Our starting design is an antibody Fv directed at a HicB family antitoxin from a Flavobacterium type II toxin-antitoxin system. It sits across the target's strands, reaching a helix and the neighbouring loops. Every structure here, and every effect on binding, comes from computer prediction rather than measurement.

The target: MKIIKIIVEETKDGFTAYADNIEGIYAGGDTLQEVKQSVLNAIRLLKENNTPENVPDVLKGDYQITYS

The starting Fv: VH: EVQLVESGGGLVQPGGSLRLSCAASGFTISSYRMHWVRQAPGKGLEWVAYIRIRRGSIYYADSVKGRFTISADTSKNTAYLQMNSLRAEDTAVYYCARRDLFFSAGWPAVDYWGQGTLVTVSS VL: DIQMTQSPSSLSASVGDRVTITCRASQSIISGLAWYQQKPGKAPKLLIYSASNLQSGVPSRFSGSRSGTDFTLTISSLQPEDFATYYCQQSRDLVELTFGQGTKVEIK

Numbering runs sequentially along each chain, and residues without a VH or VL label are the target's. VH Arg33, Arg52 and Arg55 gather around the acidic loop residues Asp13 and Asp30. VH Phe103 and Trp107 lie on the strands at Thr16 and Tyr26, while VL contacts Tyr18, Tyr26, Glu9, Lys12 and Glu23. Each design is compared with the template, meaning the best design so far.

We begin with VH serine 57 to aspartate, in CDR-H2, where the serine hydrogen-bonds to Asp13. Predicted binding is essentially unchanged, so the template stays. The aspartate only grazes Lys12. VH Arg52 and Arg55 lose salt bridges while VH Arg33 and Arg99 gain them, which may even things out.

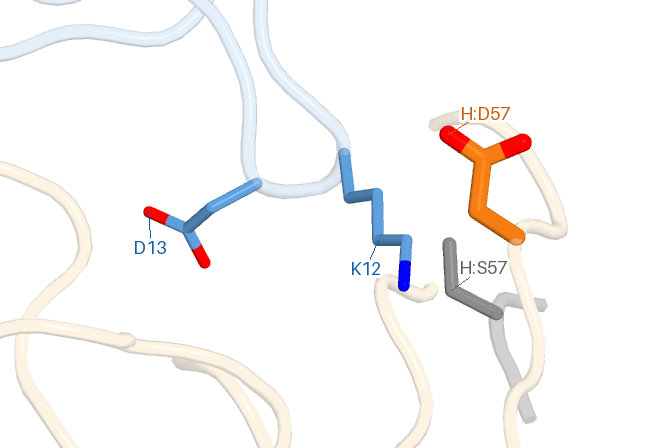
VH serine 57 to aspartate near Lys12 and Asp13, with the old side chain gray, the new one orange and the target's residues blue. Dashes in these pictures mark polar contacts in a single prediction; some don't hold up in repeat predictions, and the text doesn't count them.

Now take four mutations together: VH arginine 55 to leucine, phenylalanine 102 to arginine and serine 104 to asparagine, plus VL serine 50 to arginine. The old residues respectively bridge Asp13 and Asp30, rest on Gly29, Asp30 and Glu34, meet the helix at Ser38, Asn41 and Ala42, and brush Tyr26. The set is predicted to impair binding and is dropped. VH Asn104 makes a backbone hydrogen bond with Asn41 and VL Arg50 reaches Tyr26, but VH Leu55 and Arg102 touch little, and VH Phe103 loses part of its hold. Those losses probably dominate.

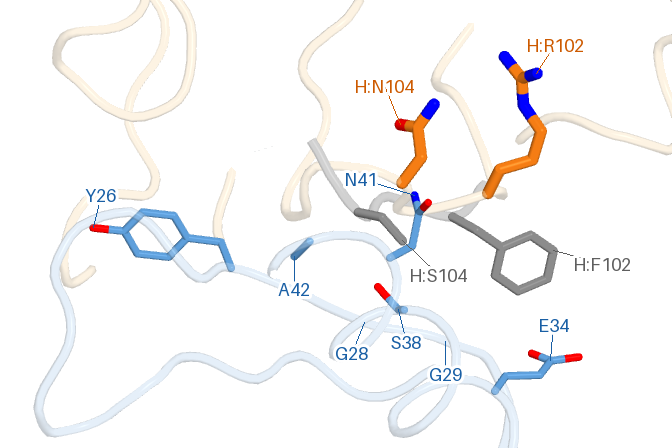
VH serine 104 to asparagine and phenylalanine 102 to arginine, with Gly29, Glu34, Ser38, Asn41 and Ala42.

In CDR-L1, we try VL isoleucine 30 to leucine, at a position lying against Tyr18 and Tyr26. The prediction hardly moves, and we keep isoleucine. Leucine covers the same rings, as one might expect of an equally large hydrophobic side chain.

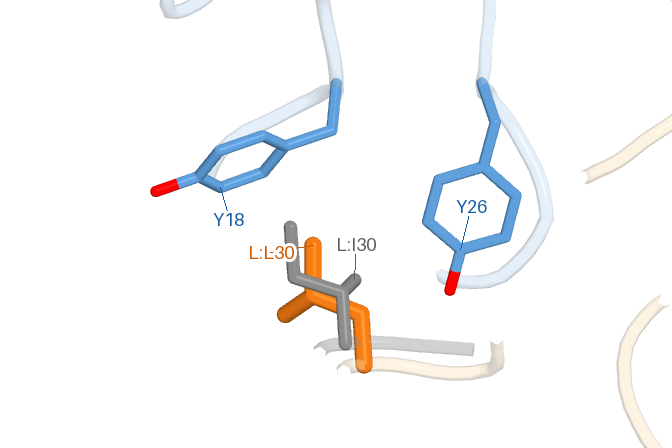
VL isoleucine 30 to leucine beside Tyr18 and Tyr26.

What about VH tyrosine 59 to aspartate, replacing a CDR-H2 ring that leans on Lys12? This is predicted to impair binding, so tyrosine stays. Aspartate forms a salt bridge with Lys12, but VL Glu96 loses its own. We seem to have given up packing merely to change the lysine's partner.

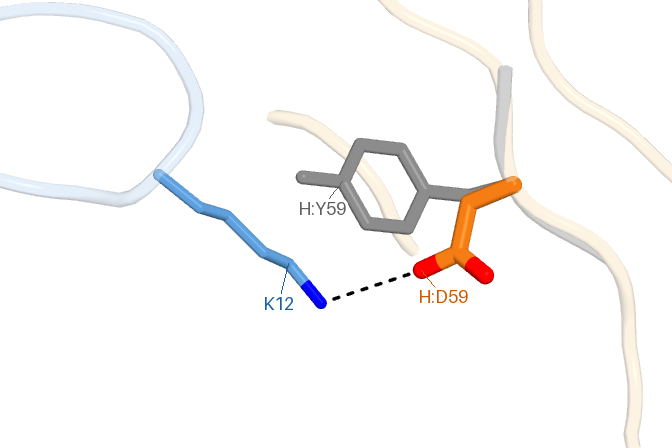
VH tyrosine 59 to aspartate beside Lys12.

Over in CDR-L3, the mutation is VL arginine 92 to lysine, at a salt bridge with Glu9. It is predicted to improve binding and becomes the template. Lysine keeps the charge and the same bridge, so the contacts don't explain the gain.

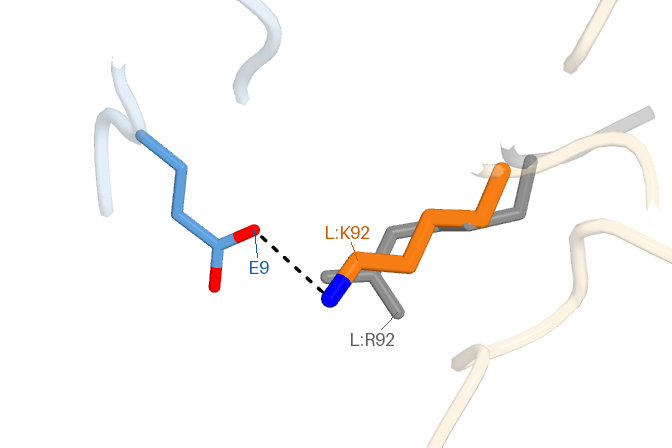
VL arginine 92 to lysine beside Glu9.

We return to the serine that hydrogen-bonds to Asp13, with VH serine 57 to arginine. Computed binding stays about level, and the template is retained. The arginine bridges Asp13 and Asp30, while VH Arg55 and Arg33 each lose a bond to Asp13. Again, contacts in this cluster appear to be redistributed with no net benefit.

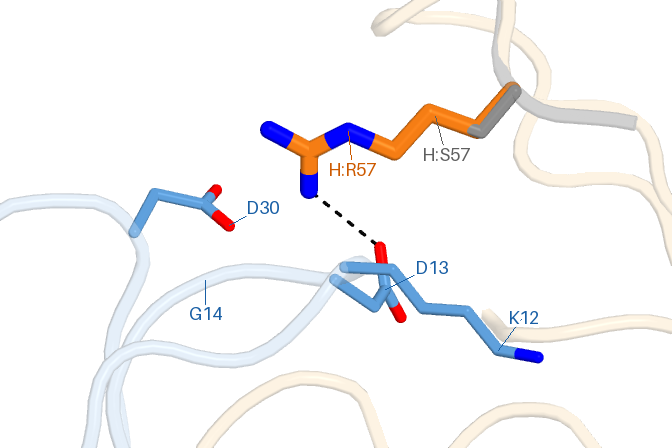
VH serine 57 to arginine, with Lys12, Asp13 and Asp30.

The next design combines VH arginine 52 to leucine, arginine 55 to lysine and alanine 105 to threonine with VL isoleucine 30 to phenylalanine. Both arginines bridge Asp13 and Asp30, the alanine skims Tyr26 and Leu45, and the isoleucine covers Tyr18 and Tyr26. Together they are predicted to impair binding severely, and we discard them. VL Phe30 keeps both rings and VH Thr105 still skims Leu45, but VH Lys55 bridges only Asp13 and VH Leu52 neither aspartate. Lost charge pairing is a plausible cause, though no mutation is isolated here.

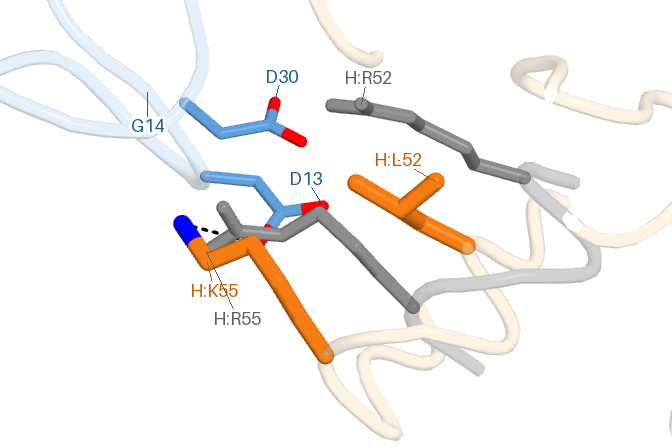
VH arginine 55 to lysine and arginine 52 to leucine, with Asp13 and Asp30.

Here is VH arginine 55 to lysine by itself, at that double salt bridge. It leaves predicted binding much the same, and arginine remains. Lysine reaches both aspartates, suggesting that either positive side chain serves and that the previous setback needed its other mutations.

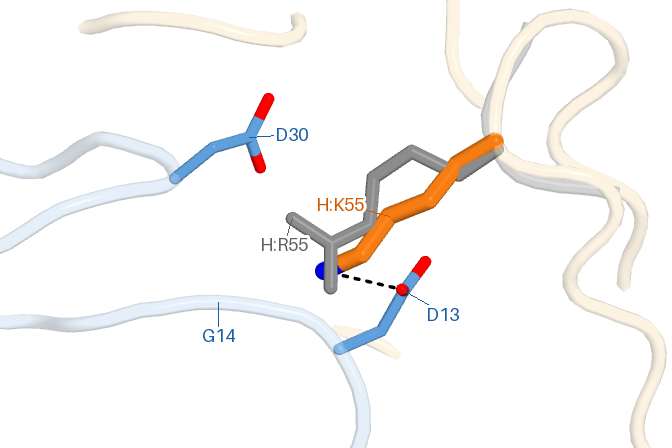
VH arginine 55 to lysine near Asp13 and Asp30.

In CDR-H3, we take VH serine 104 to asparagine alone. The serine hydrogen-bonds to the Ser38 backbone and touches Asn41 and Ala42. This design is predicted to improve binding, and we adopt it. Yet asparagine only brushes Leu45, and both the VH Arg33 salt bridge to Asp13 and the VH Phe103 backbone bond to Gly28 disappear. The contacts offer no explanation.

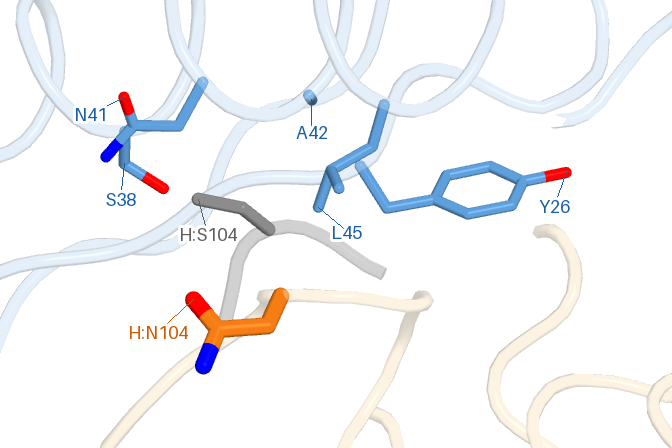
VH serine 104 to asparagine, with Ser38, Asn41, Ala42 and Leu45.

Consider VH arginine 55 to alanine, phenylalanine 103 to valine and asparagine 104 to lysine, with VL lysine 92 to histidine. The outgoing residues contact, in order, the two aspartates, the strand surface of Thr16, Tyr26, Ala27 and Gly28, the edge of Leu45, and Glu9. The combination is predicted to impair binding and is set aside. The Fv shifts, putting VH Val103 on Glu34, Gln37 and Asn41, and VL His92 on Tyr26, while VH Ala55 and Lys104 touch little. Several anchors have probably been loosened at once.

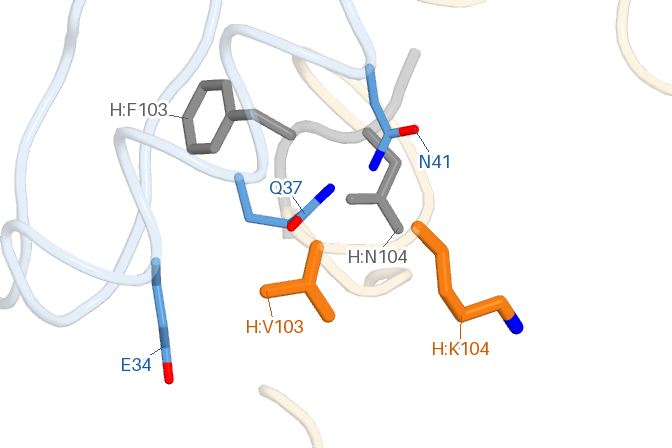
VH phenylalanine 103 to valine and asparagine 104 to lysine in superimposed models, with Glu34, Gln37 and Asn41.

VH phenylalanine 103 to tyrosine adds just a hydroxyl to the ring on those strands. It is predicted to impair binding, so phenylalanine stays. Tyrosine keeps Ala27 and Gly28 but loses Thr16 and Tyr26, and new contacts from VH Trp107 apparently cannot compensate. The site seems to fit phenylalanine closely.

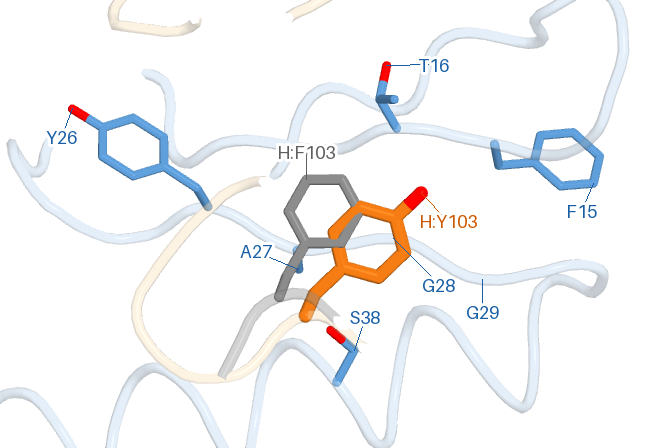
VH phenylalanine 103 to tyrosine, with Thr16, Tyr26, Ala27 and Gly28.

Another design pairs VH arginine 55 to glutamate and tyrosine 59 to leucine with VL lysine 92 to arginine and glutamate 96 to aspartate. VH Arg55 holds the two aspartates, VL Lys92 holds Glu9, and the other two hold Lys12. These mutations are predicted to impair binding greatly, and none is kept. The pose moves, and although VL Arg92 still bridges Glu9, VH Leu59 and VL Asp96 let go of Lys12. VH Glu55 sits near Asp30, so repulsion likely adds to the damage.

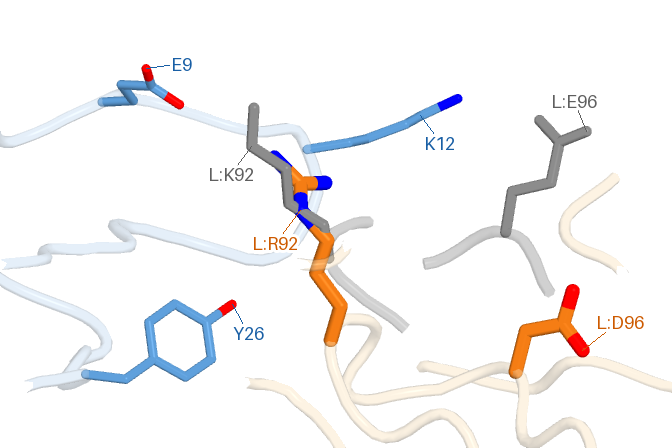
VL lysine 92 to arginine and glutamate 96 to aspartate, with Glu9 and Lys12.

Then come VH tyrosine 50 to glutamine, arginine 55 to histidine and phenylalanine 103 to arginine, with VL serine 31 to aspartate. The originals engage Asp13, both aspartates, the strand surface and Tyr26, respectively. This is predicted to impair binding sharply, and the template stands. The Fv cannot be placed reliably, so we have no new contacts to interpret. Disturbing the charged and aromatic regions together may be too much.

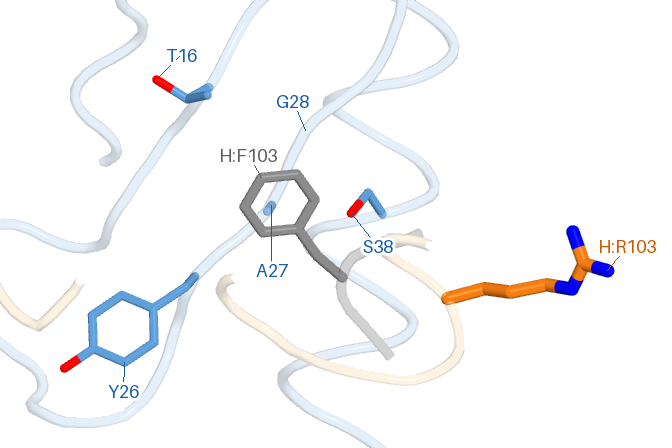
VH phenylalanine 103 to arginine, overlaid on the template's pose, with Thr16, Tyr26, Ala27 and Gly28.

With VH arginine 55 to phenylalanine, we again replace a partner of Asp13 and Asp30. This single mutation is predicted to impair binding substantially and is rejected. The ring rests on Asp30 but cannot form salt bridges. Since lysine is tolerated, positive charge looks like the requirement.

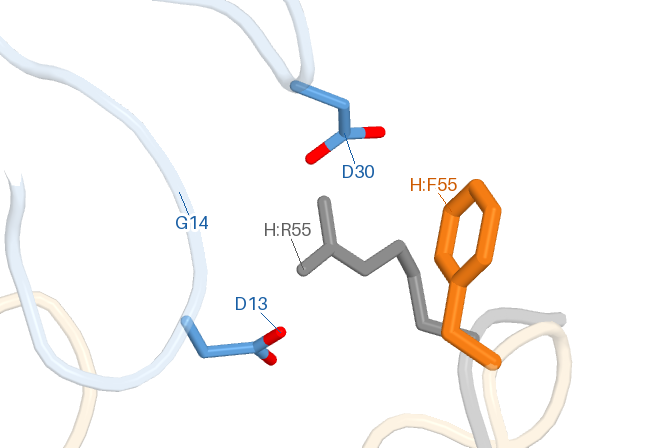
VH arginine 55 to phenylalanine near Asp13 and Asp30.

VH phenylalanine 103 to leucine tests the contact spanning Thr16, Tyr26, Ala27 and Gly28. It is predicted to impair binding heavily, so we keep the ring. The Fv shifts, and leucine ends up at Gln37 and Asn41, much as valine did. Hydrophobicity alone seems insufficient, and a flat ring probably suits the surface over the small alanine and glycine.

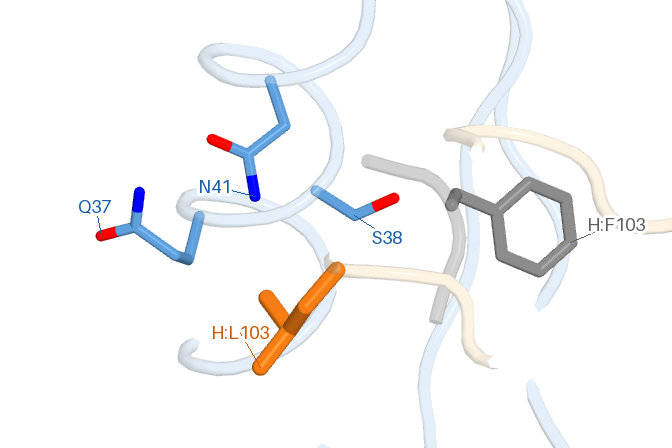
VH phenylalanine 103 to leucine in superimposed models, with Gln37, Ser38 and Asn41.

Now we combine VH serine 57 to arginine, alanine 105 to aspartate and alanine 109 to glycine with VL glycine 32 to alanine. The serine hydrogen-bonds to Asp13, VH Ala105 grazes Leu45, and the others make no consistent contact. The design is predicted to improve binding and becomes the template. VH Arg57 bridges Asp13 and bonds to the Lys12 backbone, and VH Arg33 regains its Asp13 bridge. The other three touch little or nothing, though they might influence loop shape. Because VH Arg57 alone made no difference on an earlier template, the credit stays with the group.

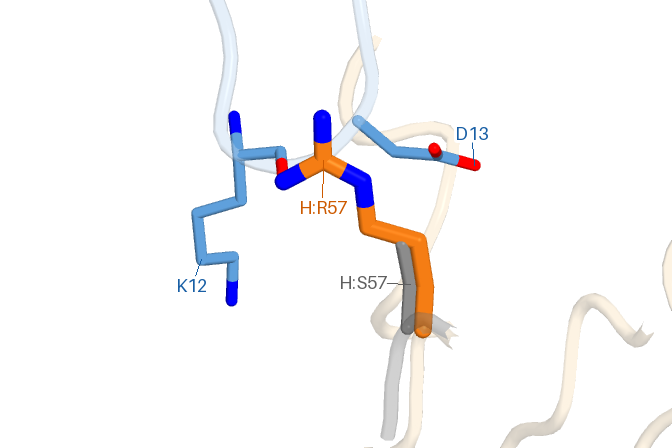
VH serine 57 to arginine beside Lys12 and Asp13.

That is our best design, with a confidently modelled interface and predicted binding far better than at the start. It carries VH Arg57, Asn104, Asp105 and Gly109, and VL Ala32 and Lys92.

Its sequence: VH: EVQLVESGGGLVQPGGSLRLSCAASGFTISSYRMHWVRQAPGKGLEWVAYIRIRRGRIYYADSVKGRFTISADTSKNTAYLQMNSLRAEDTAVYYCARRDLFFNDGWPGVDYWGQGTLVTVSS VL: DIQMTQSPSSLSASVGDRVTITCRASQSIISALAWYQQKPGKAPKLLIYSASNLQSGVPSRFSGSRSGTDFTLTISSLQPEDFATYYCQQSKDLVELTFGQGTKVEIK

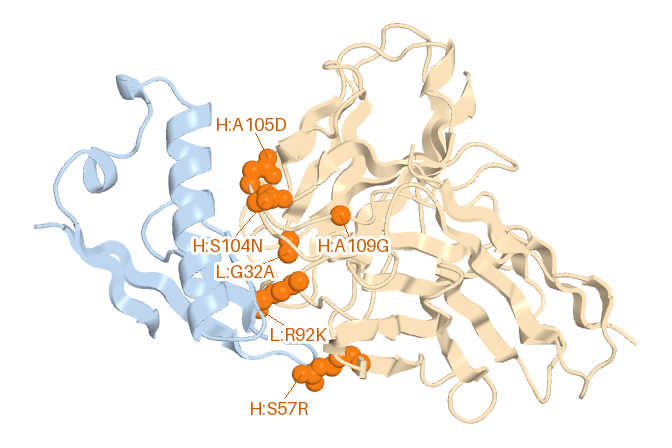
The final complex, with the target pale blue, the Fv pale orange and side chains differing from the start as orange spheres.

So what does this target want? The predictions favor positive side chains around Asp13 and Asp30, supplied by VH 33, 52, 55 and 57, with arginine or lysine at VH 55. On the strands they favor phenylalanine at VH 103, flanked in our best design by VH Trp107 and an aliphatic residue at VL 30. They also favor tyrosine at VH 59 against Lys12, lysine at VL 92 opposite Glu9, and asparagine over serine at VH 104. They argue against neutral or acidic residues at VH 55, against replacing VH Phe103 even with close relatives, and against trading the packing of VH Tyr59 for a salt bridge.